The site on this bacterial helix-turn-helix transcriptional regulator poses a mixed chemical problem. Its strands and their connecting loop present valine, alanine and proline, while arginines and a lysine lie close by. A binder has to cover the nonpolar surface without depriving those charges of water or a polar partner.

The target sequence is: MEYYQKQPHQGKYKNPTDCPVINTLSLISGKWKMVIFWAIVNDINRFGAIMKAVPDISKRMLTKELRELEMDELVSRQVYAEVPPRVEYSLTDRGKSLMPILEEMKRWGEMNFDQSSTQAYK

We start from this 80-residue minibinder: MKSRKERRKQYKELLKAIKEENQEKVENIFKEMKEEGADLADFIIFVYEGDEDDDDDYSDEELEELLEKGVRIGLKVMSQ

All structures and binding outcomes here come from a prediction model, not from measurement. Each round edits the parent sequence, meaning the best binder so far.

## Round 1: positions 41, 44 and 67

The edits are p.Ala41Ile and p.Ile44His in helix 3, and p.Leu67Val in helix 4. Binder Ala41 rests on target Val79, Ile44 on target Val79, Ala81 and Pro85, and Leu67 on target Pro85.

Predicted effect on binding: strongly unfavorable. The variant cannot be placed reliably on the target, and the parent sequence stays. Polar histidine may suit this patch poorly, or the new isoleucine may crowd it.

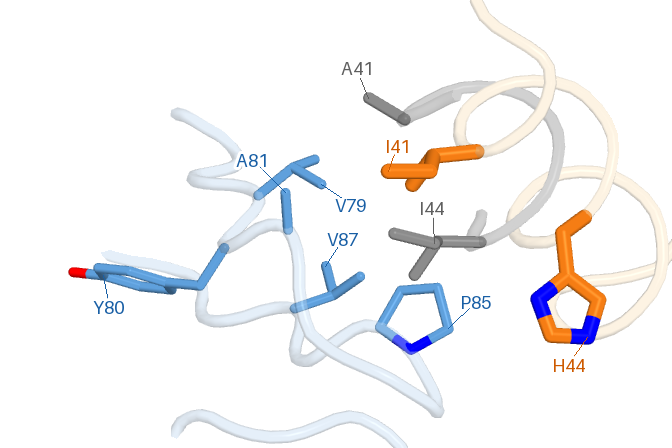
Binder edits p.Ile44His and p.Ala41Ile lie near target Val79, Ala81 and Pro85, with old side chains gray, new ones orange and target residues blue. Throughout, dashed lines are the polar contacts of just the one model drawn; the description keeps to bonds found in a majority of the models.

## Round 2: positions 49, 50 and 75

Next come p.Glu49Trp, p.Gly50Arg and p.Leu75Val. Binder Glu49 forms salt bridges with target Arg67 and Arg77, hydrogen-bonds to target Tyr89, and lies against target Phe47 and Thr63, its backbone hydrogen-bonding to the latter. Binder Gly50 grazes target Lys59, and Leu75 covers target Ala81 and Glu82.

As a result of these edits, much predicted affinity is lost. No dependable complex emerges. Removing an acid and adding a base beside positive target residues is a plausible cause.

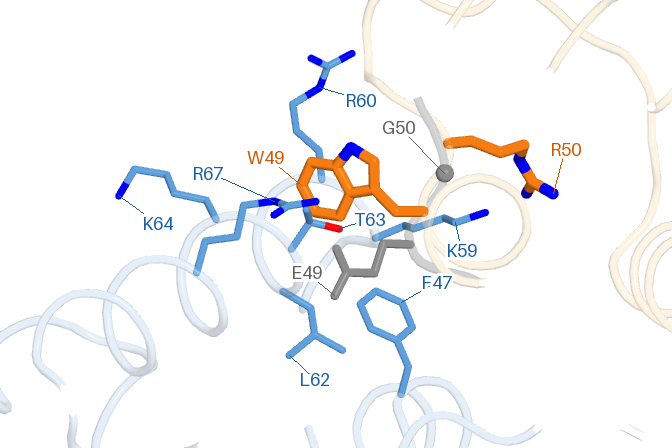
Edits p.Glu49Trp and p.Gly50Arg are overlaid on the parent pose near target Lys59, Thr63 and Arg67.

## Round 3: positions 52 and 75

This round pairs p.Glu52Arg with p.Leu75Glu. Binder Glu52, in a loop, brushes target Arg60, while Leu75 lies against target Ala81 and Glu82.

The pair seems to hurt predicted binding, and the binder's placement becomes uncertain. Each edit could bring like charges together, at target Arg60 and Glu82 respectively.

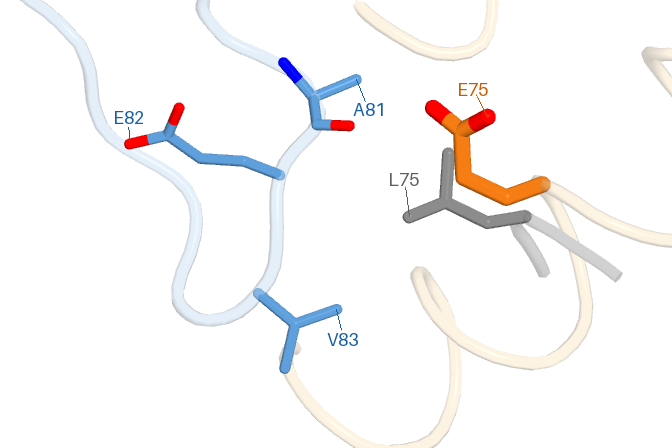
Edit p.Leu75Glu appears with target Ala81, Glu82 and Val83.

## Round 4: positions 44, 49 and 52

Consider p.Ile44Tyr, p.Glu49His and p.Glu52Gln. Binder Ile44 covers the nonpolar patch around target Val79, Glu49 pairs with target Arg67 and Arg77, and Glu52 skims target Arg60.

When you put these into the binder, computed affinity falls steeply. There is no trustworthy pose to inspect, but mostly neutral histidine is probably a poor substitute for a carboxylate, and tyrosine may be too bulky.

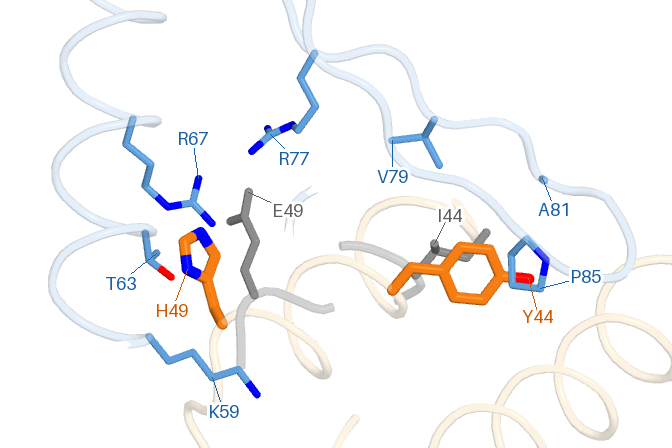
Edits p.Glu49His and p.Ile44Tyr are overlaid on the parent pose near target Arg67, Arg77 and Val79.

## Round 5: positions 40, 49 and 68

The edits are p.Leu40Gly, p.Glu49Ala and p.Glu68Leu. Binder Leu40 just reaches target Ala81, Glu49 engages target Arg67, Arg77 and Tyr89, and Glu68 leans on target Val83.

In the prediction, this set appears to compromise binding severely, leaving the complex unresolved. Alanine cannot form salt bridges, and glycine may loosen helix 3; either could contribute.

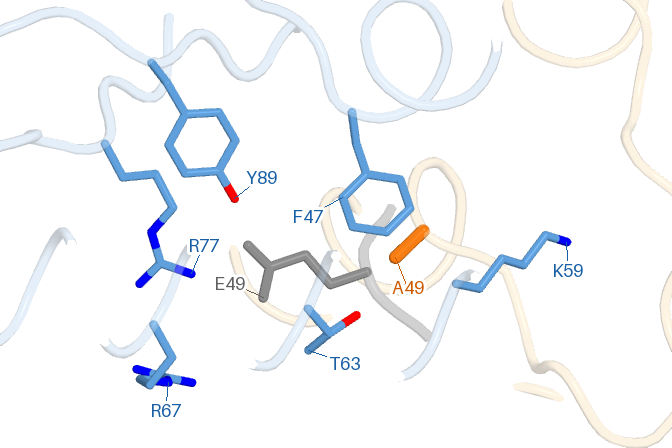
Edit p.Glu49Ala is shown among target Phe47, Arg67, Arg77 and Tyr89.

## Round 6: positions 41, 48 and 49

Helix 3 receives p.Ala41Ile, p.Tyr48Pro and p.Glu49Leu. Binder Ala41 touches target Val79, and Glu49 pairs with target Arg67 and Arg77. Binder Tyr48 hydrogen-bonds to the backbone of target Pro85 and lies against target Arg86 and Val87.

The variant's modelled affinity decreases, and no reliable binding mode appears. Proline probably disturbs the helix, while leucine offers the arginines no charge.

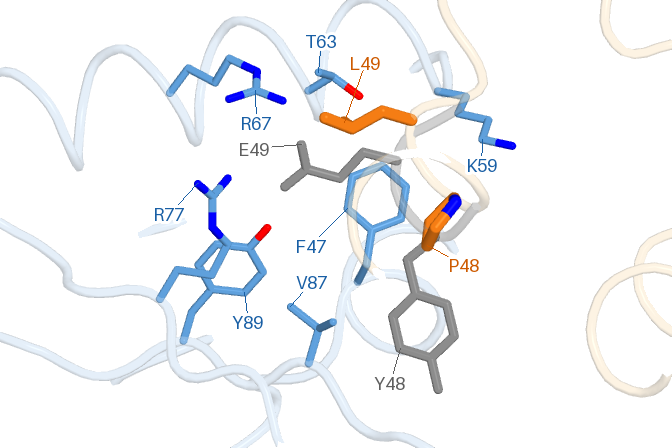
Edits p.Glu49Leu and p.Tyr48Pro are overlaid on the parent pose near target Arg77, Val87 and Tyr89.

## Round 7: positions 45 and 75

Here p.Ile45Leu accompanies p.Leu75Tyr. Binder Ile45 sits against target Arg77 and Val79, and Leu75 against target Ala81 and Glu82.

Predicted effect on binding: strongly unfavorable. The geometry is too uncertain to read. Leucine and isoleucine differ only in branching, so shape may matter at 45, but the larger ring at 75 could equally be responsible.

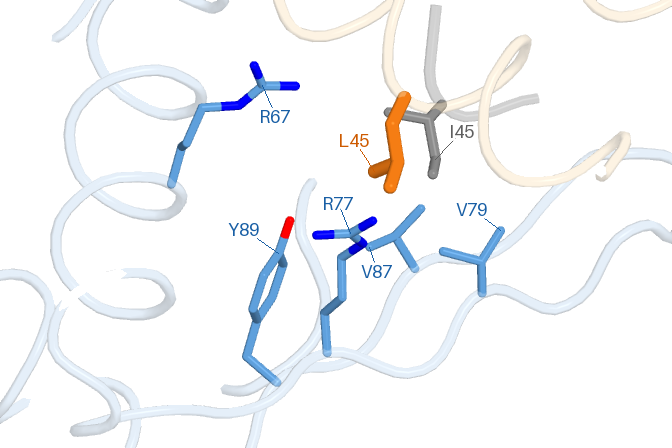
Edit p.Ile45Leu appears with target Arg77, Val79 and Val87.

## Round 8: positions 38, 48 and 63

The edits are p.Ala38Val, p.Tyr48Leu and p.Leu63Lys. Binder Ala38 and Leu63 make no consistent target contact, whereas Tyr48 engages target Pro85, Arg86 and Val87.

As a result, considerable predicted affinity is gained, and all three edits enter the parent sequence. Binder Leu48 touches target Arg86 without the old hydrogen bond, and binder Lys63 approaches the like charge of target Lys59. Elsewhere, binder Glu49 gains packing against target Tyr89, Arg4 no longer neighbours target Arg67, and Leu75 loses its packing with target Ala81 and Glu82.

The smaller side chain at 48 may let helix 3 settle differently, but these mixed changes neither explain the gain well nor single out an edit.

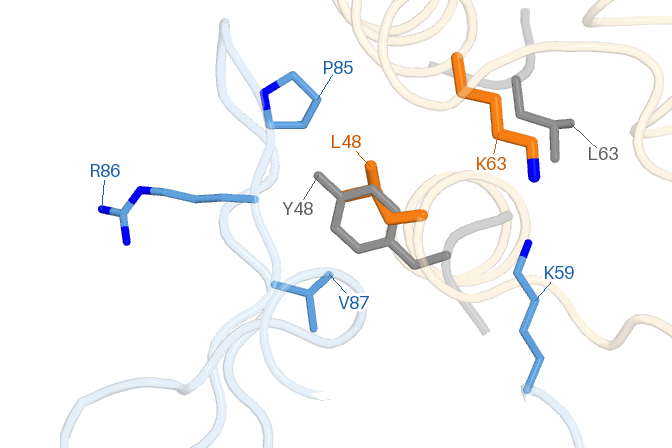
Edits p.Tyr48Leu and p.Leu63Lys appear with target Lys59, Pro85, Arg86 and Val87.

## Round 9: positions 52 and 71

Now take p.Glu52Lys and p.Val71Ala. In the new parent sequence, Glu52 rests against target Lys59, and Val71 against target Pro85.

The change seems to hurt predicted binding badly, with no convincing pose. The new lysine may repel the target's, and alanine may leave the proline poorly covered.

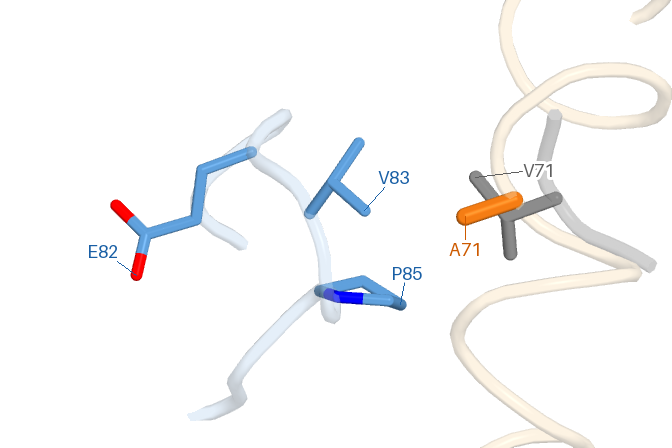
Edit p.Val71Ala is shown with target Glu82, Val83 and Pro85.

## Round 10: positions 49, 52 and 75

The edits are p.Glu49Gly, p.Glu52Asp and p.Leu75Phe. Binder Glu49 now engages target Phe47, Arg77 and Tyr89, Glu52 meets target Lys59, and Leu75 only skims target Ala81 to Val83.

When you make these edits, expected affinity falls sharply and the complex is ill defined. Glycine at 49 is a likely contributor, since it removes the carboxylate and favors a helix less.

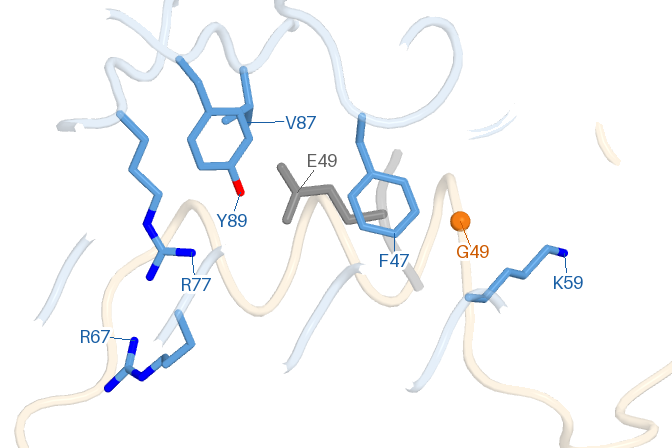
Edit p.Glu49Gly appears with target Phe47, Arg77 and Tyr89.

## Round 11: positions 45, 48 and 72

This round combines p.Ile45Val, p.Leu48Phe and p.Arg72Met. Binder Ile45 contacts target Arg77 and Val79, Leu48 target Arg86, and Arg72 target Val83.

By the prediction, the combination appears to compromise binding greatly. Binder Val45 keeps target Arg77 but loses target Val79, Phe48 spreads over target Pro85 to Val87, and Met72 retains target Val83. Binder Glu49 loses its packing against target Tyr89. That packing is also absent with tyrosine at 48, so a ring there may shift helix 3, although the shortened side chain at 45 could also explain the loss.

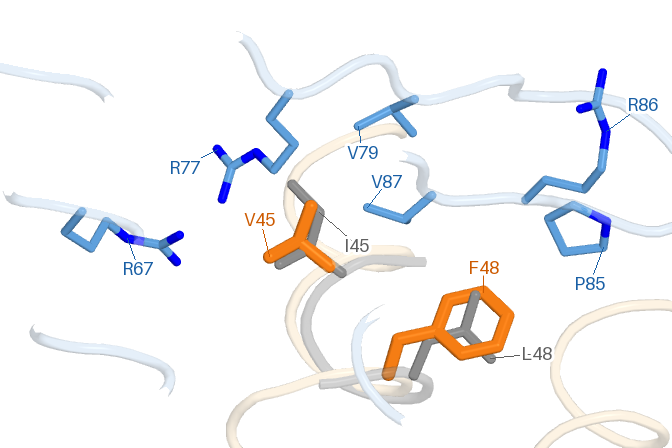
Edits p.Leu48Phe and p.Ile45Val appear with target Arg77, Val79, Pro85 and Arg86.

## Round 12: positions 52 and 67

The edits are p.Glu52Gly and p.Leu67Ala. Binder Glu52 lies against target Lys59, and Leu67 against target Pro85.

The variant's predicted affinity increases, and both edits join the parent sequence. Binder Gly52 grazes target Arg60 and Thr63, while Ala67 still meets target Pro85. Binder Leu75 regains target Ala81, and Leu48 loses target Arg86. A more flexible loop or a closer approach of helix 4 could account for the gain.

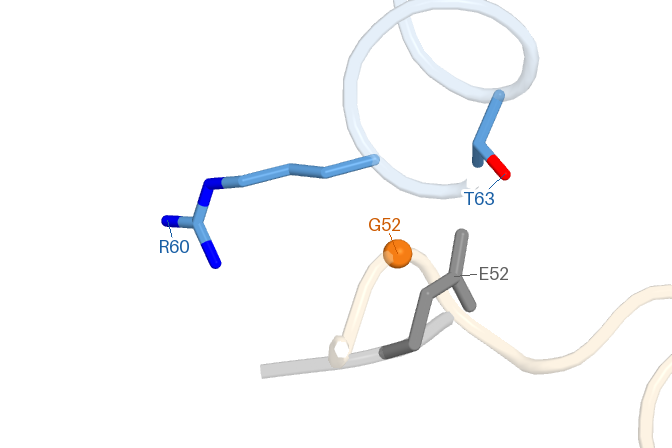
Edit p.Glu52Gly appears near target Arg60 and Thr63, with the old binder overlaid on the new pose.

## Round 13: positions 44, 67 and 68

Next are p.Ile44Gly, p.Ala67Gly and p.Glu68Gln. Binder Ile44 spans target Val79, Ala81 and Pro85, Ala67 touches target Pro85, and Glu68 lies along target Val83 and Pro84.

Predicted effect on binding: strongly unfavorable. The binder finds no well-defined position. The glycines probably strip away nonpolar surface and destabilize both contacting helices.

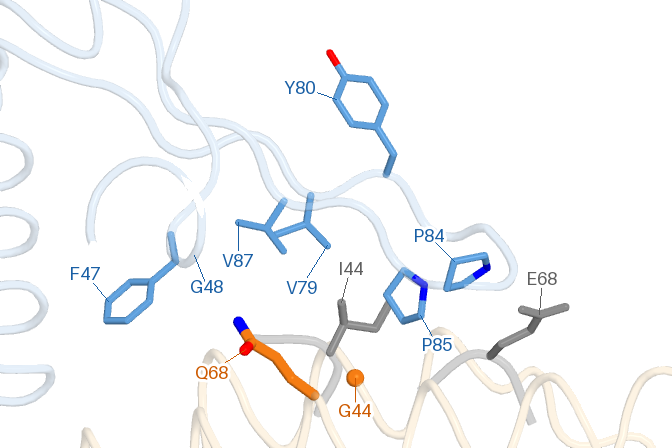
Edits p.Ile44Gly and p.Glu68Gln appear with target Val79, Pro84 and Pro85.

## Round 14: positions 42 and 59

The edits are p.Asp42Gly in helix 3 and p.Ser59Thr in a loop. Neither original binder residue touches the target consistently.

As a result, computed affinity is neither appreciably gained nor lost, and the parent sequence stays. The new residues also lack steady contacts, which may explain the tolerance. Binder Leu40 replaces binder Leu75 against target Ala81.

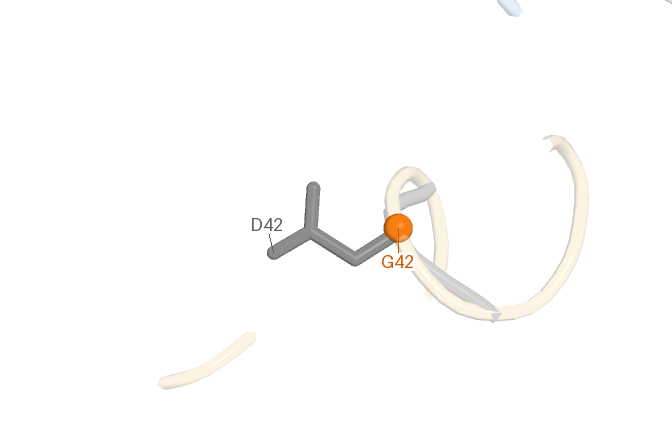
Edit p.Asp42Gly is shown with no target residue near enough to draw.

## Round 15: positions 54, 71 and 75

Consider p.Asp54Glu, p.Val71Phe and p.Leu75Lys. Binder Asp54 brushes target Arg60, Val71 covers target Pro85, and Leu75 meets target Ala81.

The change seems to hurt modelled binding greatly. Binder Glu54 grazes target Lys59, Phe71 reaches target Ala81, Glu82, Val83 and Pro85, and Lys75 has no lasting contact. Meanwhile binder Ile44 loses target Ala81, and Ala67 loses target Pro85. The ring may act as a wedge, gaining contacts at its neighbours' expense.

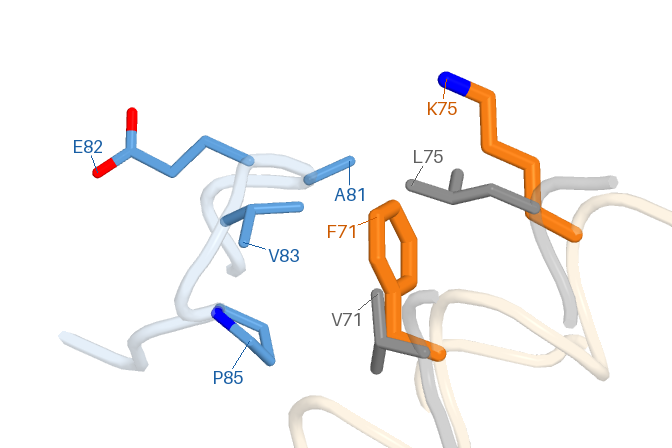
Edits p.Val71Phe and p.Leu75Lys appear with target Ala81, Glu82, Val83 and Pro85.

## Round 16: positions 44, 52 and 63

The edits are p.Ile44Phe, p.Gly52Asp and p.Lys63Leu. Binder Ile44 covers target Val79, Ala81 and Pro85, Gly52 skims target Arg60 and Thr63, and Lys63 lies near target Lys59.

When you introduce them, predicted affinity falls a long way, despite the removal of a like charge. No credible pose remains. Phenylalanine may overfill the patch, or aspartate may restrict the loop.

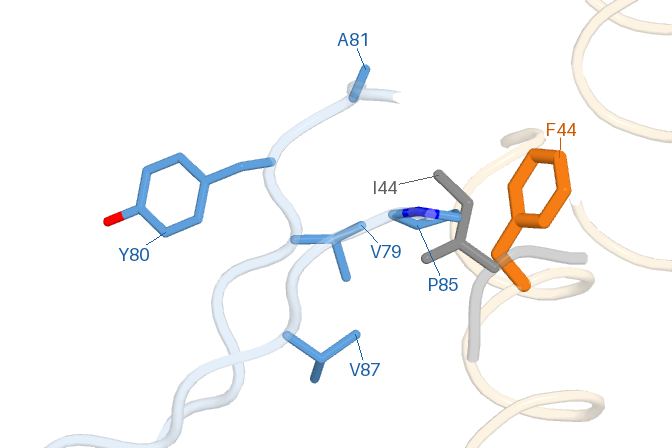
Edit p.Ile44Phe is shown with target Val79, Ala81 and Pro85.

## Round 17: positions 68 and 71

Helix 4 receives p.Glu68Tyr and p.Val71Glu. Binder Glu68 contacts target Val83 and Pro84, and Val71 target Pro85.

In the prediction, the pair appears to compromise binding severely, and the placement is unreliable. Burying a carboxylate against proline is probably costly, though the tyrosine may contribute.

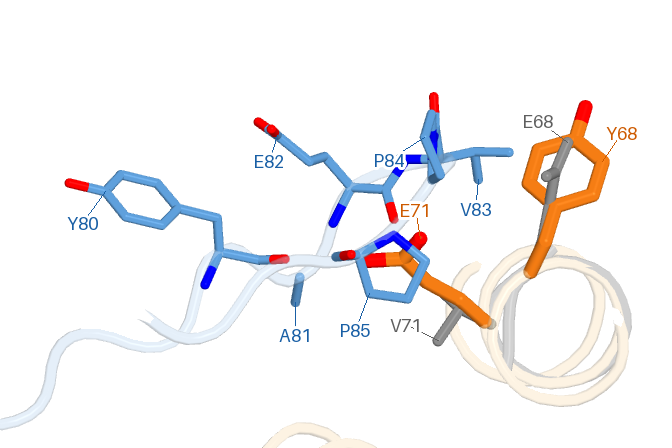
Edits p.Val71Glu and p.Glu68Tyr are overlaid on the parent pose near target Val83, Pro84 and Pro85.

## What the predictions favor

The best design comes from round 12 and is predicted to bind far better than the start, with a confidently modelled interface. It carries p.Ala38Val, p.Tyr48Leu, p.Glu52Gly, p.Leu63Lys and p.Leu67Ala.

Its sequence is: MKSRKERRKQYKELLKAIKEENQEKVENIFKEMKEEGVDLADFIIFVLEGDGDDDDDYSDEEKEELAEKGVRIGLKVMSQ

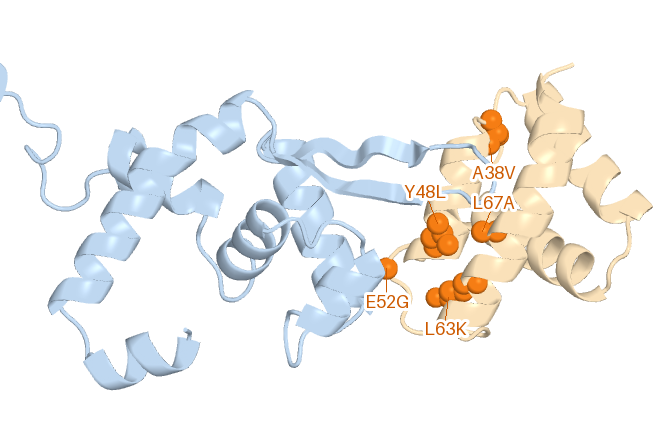
The final complex shows the target in pale blue and the binder in pale orange, with side chains that differ from the start as orange spheres.

Because every round combines edits, preferences at single positions remain inferences. The predictions favor closely fitting aliphatic side chains over the target's Val79, Ala81 and Pro85: binder Ala41, Ile44 and Ile45 from helix 3, and Ala67, Val71 and, more peripherally, Leu75 from helix 4. The long side chains of binder Glu68 and Arg72 flank target Val83.

For the polar part of the site, they favor glutamate at binder position 49, paired with target Arg77 and hydrogen-bonded to target Tyr89; every variant replacing it fares worse. Binder Asp56 adds a salt bridge to target Lys59.

The predicted gains accompany smaller residues at binder positions 48, 52 and 67, namely leucine, glycine and alanine. The predictions argue against rings at 44 or 71, charge at 71 or 75, basic residues at 50 or 52, and glycine or proline at helical positions that touch the target.